# Mutating a minibinder against ribosomal protein L7Ae

The target is ribosomal protein L7Ae from Peptococcus.

Target sequence: MLTNNDSDQKLLTLLGFAQRAKKVISGDANVRAFLKKRQVKLLILADDISNEAKERWQRKANEHQVPTIIAADKKRLGLSIGQSPRAIIGLLDDSFAKAIKECRMDTMKK

Starting binder sequence: SEEEEEERLIDLYENLPEMTEFAQYLLRQGDPDIDPEALFQGQLAVLEEIENNPEAMKRLEKETGVTIEDIKREKELLKKRIREAREIKRRRRQ

The two are predicted to dock like this:
Amino acid sequence: MLTNNDSDQKLLTLLGFAQRAKKVISGDANVRAFLKKRQVKLLILADDISNEAKERWQRKANEHQVPTIIAADKKRLGLSIGQSPRAIIGLLDDSFAKAIKECRMDTMKK
Amino acid sequence: SEEEEEERLIDLYENLPEMTEFAQYLLRQGDPDIDPEALFQGQLAVLEEIENNPEAMKRLEKETGVTIEDIKREKELLKKRIREAREIKRRRRQ
Repeated sequence: MLTNNDSDQKLLTLLGFAQRAKKVISGDANVRAFLKKRQVKLLILADDISNEAKERWQRKANEHQVPTIIAADKKRLGLSIGQSPRAIIGLLDDSFAKAIKECRMDTMKK
Repeated sequence: SEEEEEERLIDLYENLPEMTEFAQYLLRQGDPDIDPEALFQGQLAVLEEIENNPEAMKRLEKETGVTIEDIKREKELLKKRIREAREIKRRRRQ
């Protein structure tokens, strides 16, 4: 397995579990609605979206005090939850959010 | 396709020990802001999907030696963990 995929692969696996626990949402309108309802605990952005889109979502998430991670790409994010390519995924559960954030911290340290 | 779904389920199953370990760690830490119930629910859902998919179950047994009785035993352990997480959450609200 390629080294740059180790933490992405763990994140994608966690998304597969989160989807089955019914703790993910995806799509622009859904994420905006769930952010307003304060139900999003972590936002994941595909790395292959435009920089302008990344900045817009990071700003929107910050307004609601929701952390953001940029990971993988639209195709891999979609596959992880059994769907077509997804630019953005929201996590609705703190424990999954913590697990994903922790796997990214390990990668950043090494 | 059915084969791709079977492969996804088996990949998730192979990651269950790490997920279980993390969920139990969170449960023991007792952080009132973190409820690991959903982690156990995700694991239980994977086991239920495998149990209810004869081709996935057959493939898992061939690749790993895990039997349907092992799956049933793991499900009961996860149900116990979910009950424990709910009880801890209930006590924190009181």

All structures and outcomes here are computed, not measured in an experiment.

## Round 1: D11L and I34L

Binder D11, in helix 1, has no steady contact with the target, while loop residue I34 rests against target D94, S95 and K98. Is changing both to leucine deleterious to binding?

Result: No, it is predicted to be advantageous, and this variant becomes the parent sequence. L11 grazes target Q9, and L34 keeps D94 and K98 but leaves S95. Binder L12 gains target T13, while binder F22 loses target E102. A longer nonpolar face on helix 1 may help, but neither mutation can be credited alone.

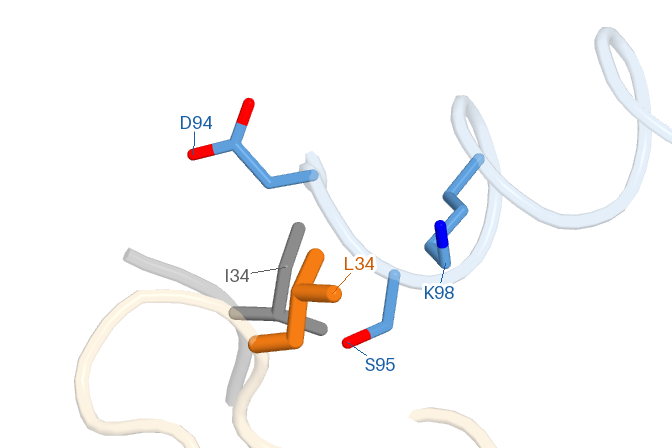
I34L beside target D94, S95 and K98, with the old side chain gray, the new one orange and target residues blue. These views use one predicted model apiece and draw its polar contacts as dashes; the discussion ignores those that don't recur across predictions.

## Round 2: L9E and L12W

In helix 1, binder L9 brushes target R20, and binder L12 nestles against target T13, G16, F17 and R20. Is binding tighter or looser after L9E and L12W?

Result: Far looser, as modelled, so the parent sequence stays. The binder docks differently, with W12 touching only R20 and E9 holding no steady contact. Tryptophan may not fit the leucine's place, though the two mutations are not separated.

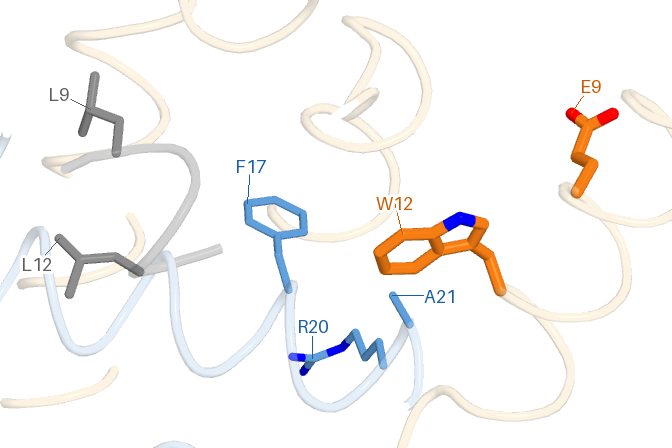
L12W and L9E with target F17, R20 and A21, the old binder superimposed on the new pose.

## Round 3: E7R

Binder E7, in helix 1, has no lasting partner on the target. What does reversing its charge with E7R do to binding?

Result: It weakens predicted binding and is dropped. R7 has no lasting partner either, so the contacts do not explain the loss.

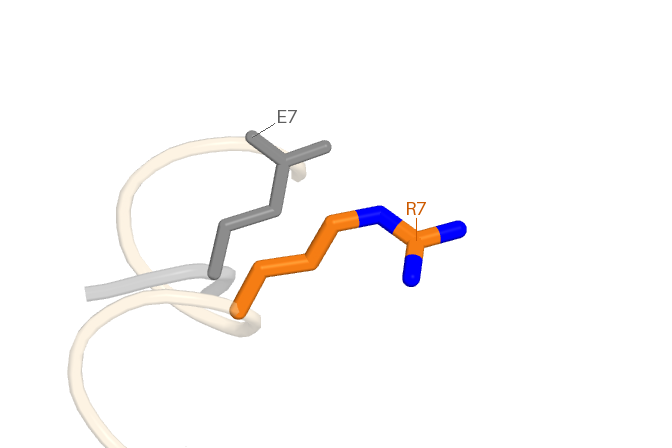
E7R, with no target residue near enough to draw.

## Round 4: A38L

Binder A38, in helix 2, lies against target K23 and F96. What is the binding consequence of A38L?

Result: Greatly reduced binding is predicted, and alanine stays. L38 touches target K23 and D93 but not F96, and binder F22 regains target E102. The larger side chain probably cannot occupy the close fit beside F96.

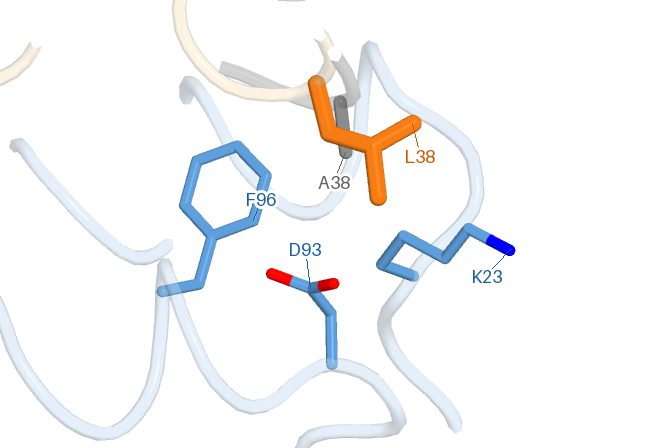
A38L with target K23, D93 and F96.

## Round 5: L12F

Binder L12 meets target T13, G16, F17 and R20. Does the aromatic L12F variant outperform the parent sequence at binding?

Result: No, it is predicted to underperform by a wide margin and is discarded. F12 touches the same residues, but binder A45 loses target R20. A rigid ring may disturb the packing around R20, which suggests that shape matters here as well as hydrophobicity.

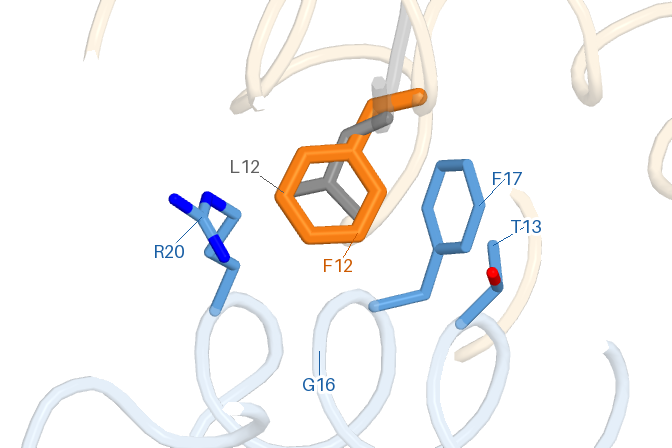
L12F with target T13, G16, F17 and R20.

## Round 6: A45W

Binder A45, in helix 2, sets its methyl group against target R20. Is A45W deleterious to binding?

Result: Yes, strongly so in the prediction, and the parent sequence stands. The variant cannot be placed reliably on the target, so its contacts are unknown. There is plausibly too little room beside R20 for an indole ring.

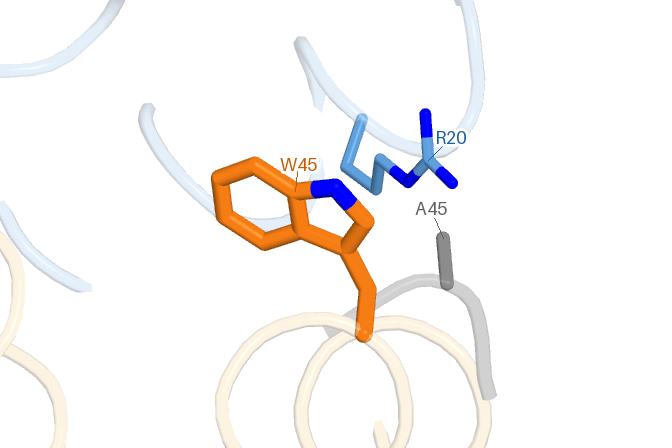
A45W with target R20.

## Round 7: G42Q

Binder G42, in helix 2, lightly touches target F17, R20 and A21. Is binding tighter or looser after G42Q?

Result: Much looser binding is expected, and glycine is retained. No trustworthy pose emerges. Glycine's lack of a side chain probably lets the helix approach more closely than glutamine allows.

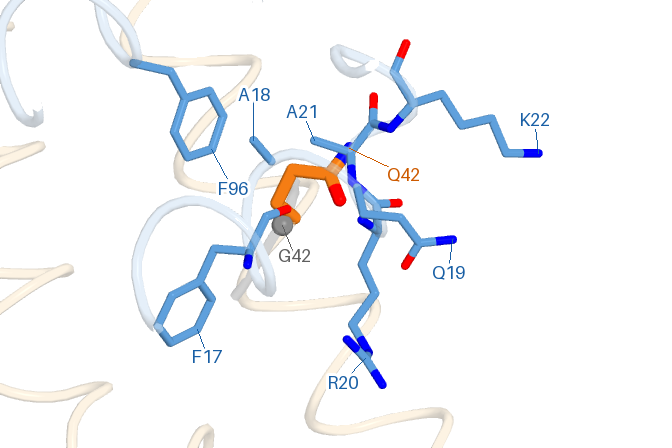
G42Q overlaid on the parent's pose, with target residues including F17, R20, A21 and F96.

## Round 8: E18P

Binder E18, in helix 1, forms a salt bridge with target K10. What does E18P do to binding?

Result: It sharply weakens computed binding and is rejected. The docking is uncertain. Proline removes the negative charge and tends to break helices, and either effect could be responsible.

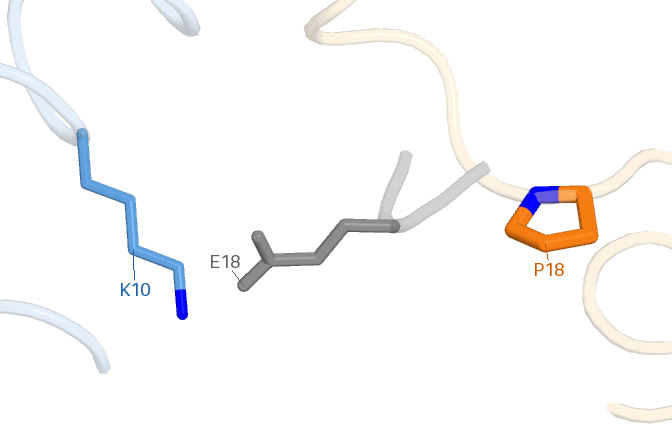
E18P overlaid on the parent's pose, with target K10.

## Round 9: L16W and D35A

Binder L16, in helix 1, leans on target F17, and loop residue D35 makes a backbone hydrogen bond to target S95. What is the binding consequence of L16W with D35A?

Result: Modelled binding is greatly reduced, and neither mutation is kept. The pose shifts, leaving W16 skimming target G82 and A35 without steady contact. Binder M19 loses target L14, and binder E49 loses its packing against target R20. The bulky tryptophan may displace the binder from F17, though the lost hydrogen bond could also contribute.

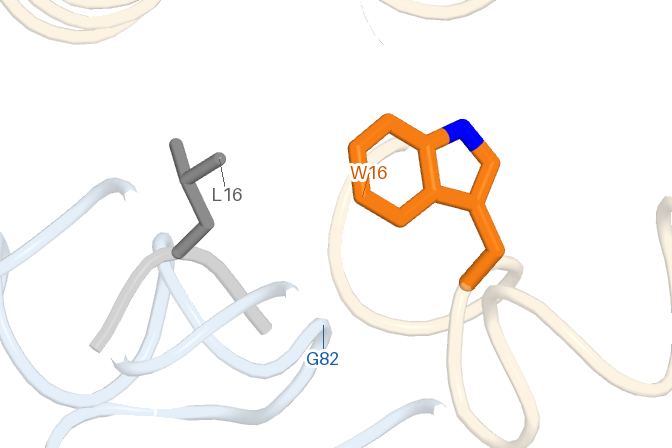
L16W with target G82, the old binder superimposed on the new pose.

## Round 10: F22M and E49Q

Binder F22, in helix 1, lies against target K98 and A99. Binder E49, in helix 2, lies along target R20 and forms a salt bridge with it. Does a variant with F22M and E49Q outperform the parent sequence?

Result: No, it is predicted to fall far short and is set aside. Its placement is too uncertain to assign contacts. The cost may come from losing the ring, the charge pair or both.

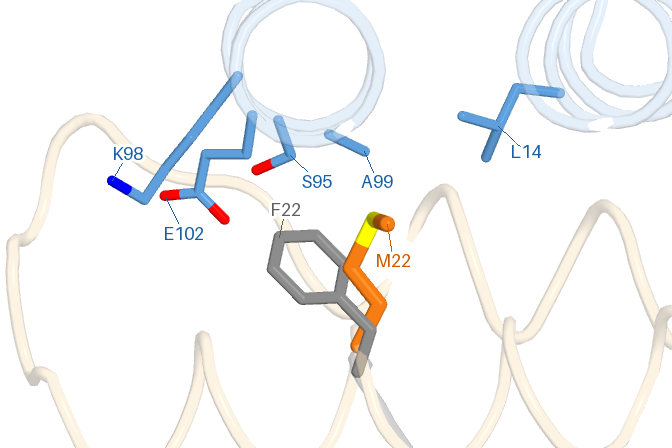
F22M overlaid on the parent's pose, with target L14, S95, K98, A99 and E102.

## Round 11: R8F

Binder R8, in helix 1, sits near target R20, which is also positively charged. Is R8F deleterious to binding?

Result: No, it is computed to be advantageous and joins the parent sequence. F8 settles against target L12, T13, G16 and S80. Binder E4 gains a salt bridge to target K75 and contact with L79, and binder L11 closes in on target Q9. Binder E49 loses its packing against R20 but keeps the salt bridge. The gain probably comes from covering more target surface while removing charge repulsion.

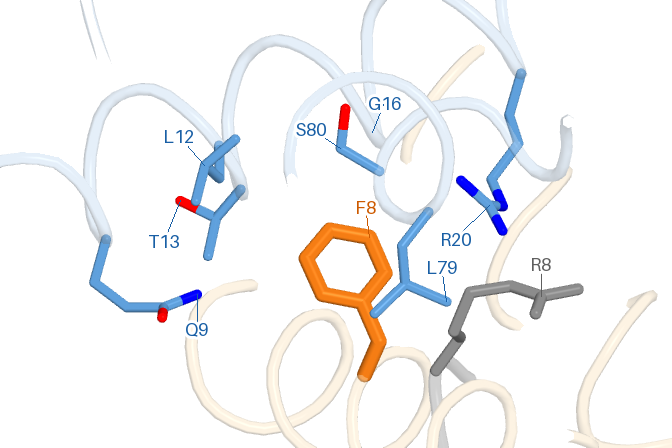
R8F with target Q9, L12, T13, G16, R20, L79 and S80.

## Round 12: L34Y

Binder L34, in the loop, touches target D94 and K98. Is binding tighter or looser after L34Y?

Result: Neither, really, according to the prediction, so leucine stays. Y34 keeps both contacts and adds target S95. This position seems tolerant of different large side chains, and an added contact need not bring a gain.

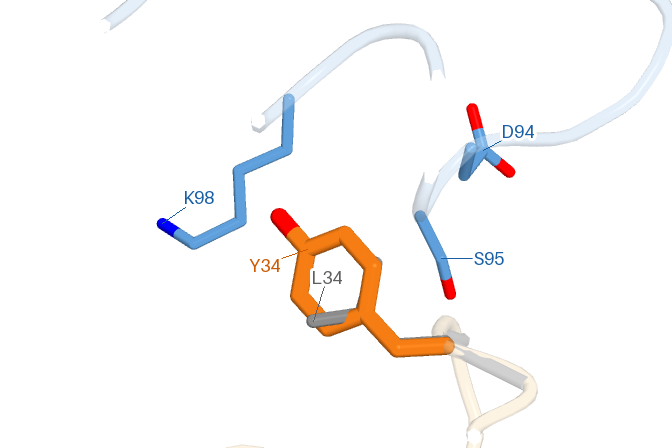
L34Y with target D94, S95 and K98.

## Round 13: D35H

Binder D35 has its backbone hydrogen bond to target S95 and lies near the like-charged target D93. What does D35H do to binding?

Result: Nothing notable; predicted binding holds steady, and aspartate is kept. H35 preserves the hydrogen bond and removes the pairing of negative charges, which suggests that this repulsion costs little.

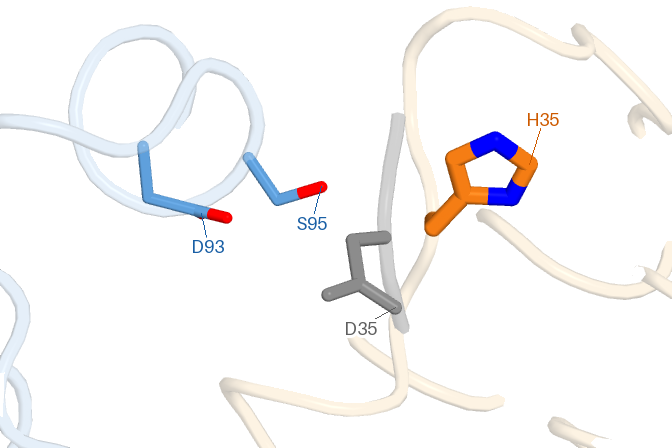
D35H with target D93 and S95.

## Round 14: E7R

Binder E7 still has no steady target contact in the parent sequence, which now carries F8. What is the binding consequence of E7R in this setting?

Result: Computed binding is essentially unaltered, and the mutation is not adopted. R7 again finds no steady partner. The contacts do not show why the outcome differs from round 3.

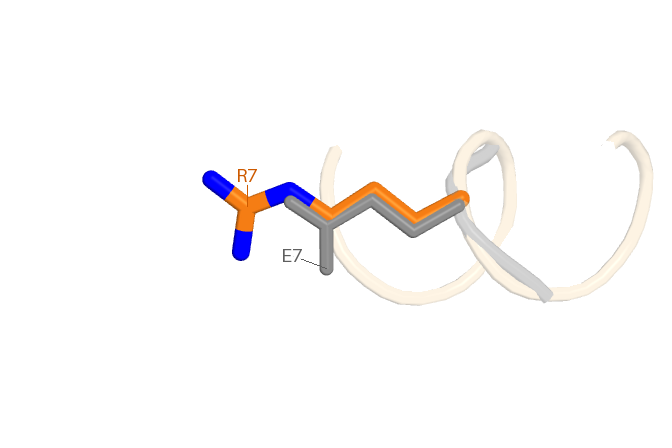
E7R, with no target residue within drawing distance.

## Round 15: L12D

Binder L12 remains against target T13, G16, F17 and R20. Does the negatively charged L12D variant outperform the parent sequence?

Result: No, it underperforms in the prediction, and leucine remains. The binder takes a different pose, in which D12 meets target R20 through a hydrogen bond between their backbones. Together with the aromatic variants, this suggests that the site needs both leucine's shape and its nonpolar character.

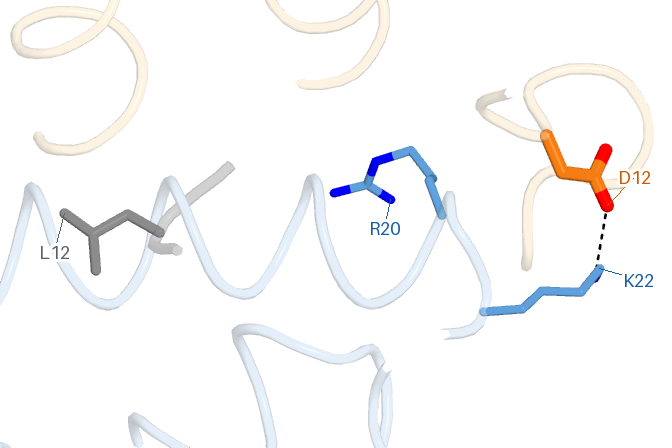
L12D with target R20 and K22, the old binder superimposed on the new pose.

## Round 16: L9V and N15S

In helix 1, binder L9 just reaches target R20, and binder N15 grazes target K10, T13 and F17. Are L9V and N15S together deleterious to binding?

Result: No, they are predicted to be neutral, and the parent sequence is unchanged. V9 still brushes R20, while S15 rests against F17. Both positions appear to accept a smaller side chain of similar polarity, although opposing effects could cancel.

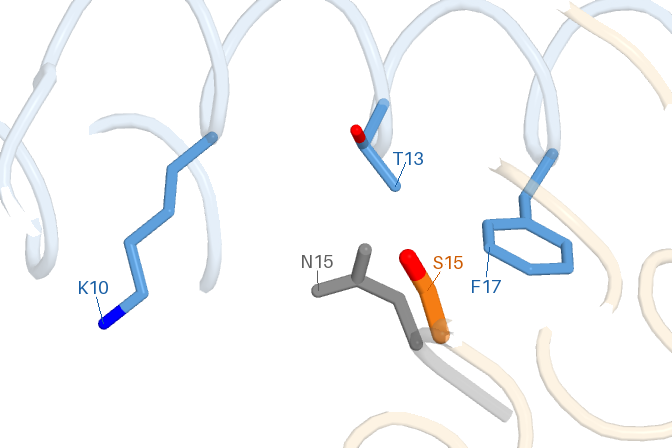
N15S with target K10, T13 and F17.

## The design with R8F, D11L and I34L

The best design overall comes from round 11. Its predicted binding is far better than that of the starting design, and its interface is modelled with confidence.

Final binder sequence: SEEEEEEFLILLYENLPEMTEFAQYLLRQGDPDLDPEALFQGQLAVLEEIENNPEAMKRLEKETGVTIEDIKREKELLKKRIREAREIKRRRRQ

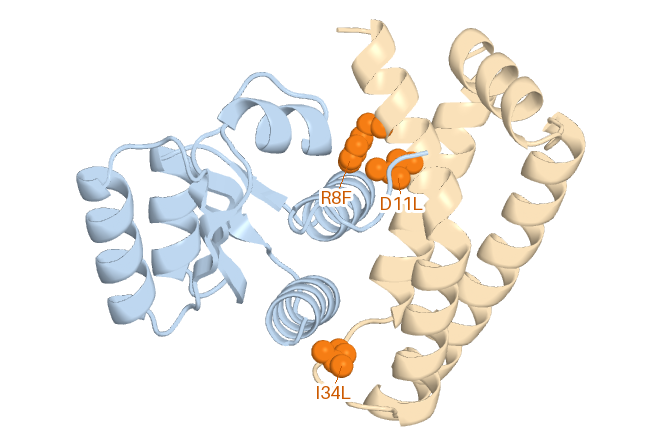
The final complex, with the target pale blue, the binder pale orange and the R8F, D11L and I34L side chains as orange spheres.

## What does this target want from a binder?

The predictions favor a nonpolar face over the target helix bearing T13, G16 and F17. An aromatic ring suits binder position 8 and leucine suits position 12, with binder L11, L16, M19, Q43 and V46 extending the contact. Binder F22, L26, L34 and L39 cover a second patch from target D94 to A99. There, position 34 accepts leucine or tyrosine, and position 35 keeps its hydrogen bond as aspartate or histidine.

The favored design also pairs binder E4, E18 and E49 with target K75, K10 and R20, respectively, although no round isolates the value of these charges.

The predictions favor keeping binder A38, G42 and A45 small. They argue against arginine at position 8, aromatic or acidic residues at 12 and proline at 18. L16W with D35A and F22M with E49Q are also disfavored, though they were assessed only as pairs.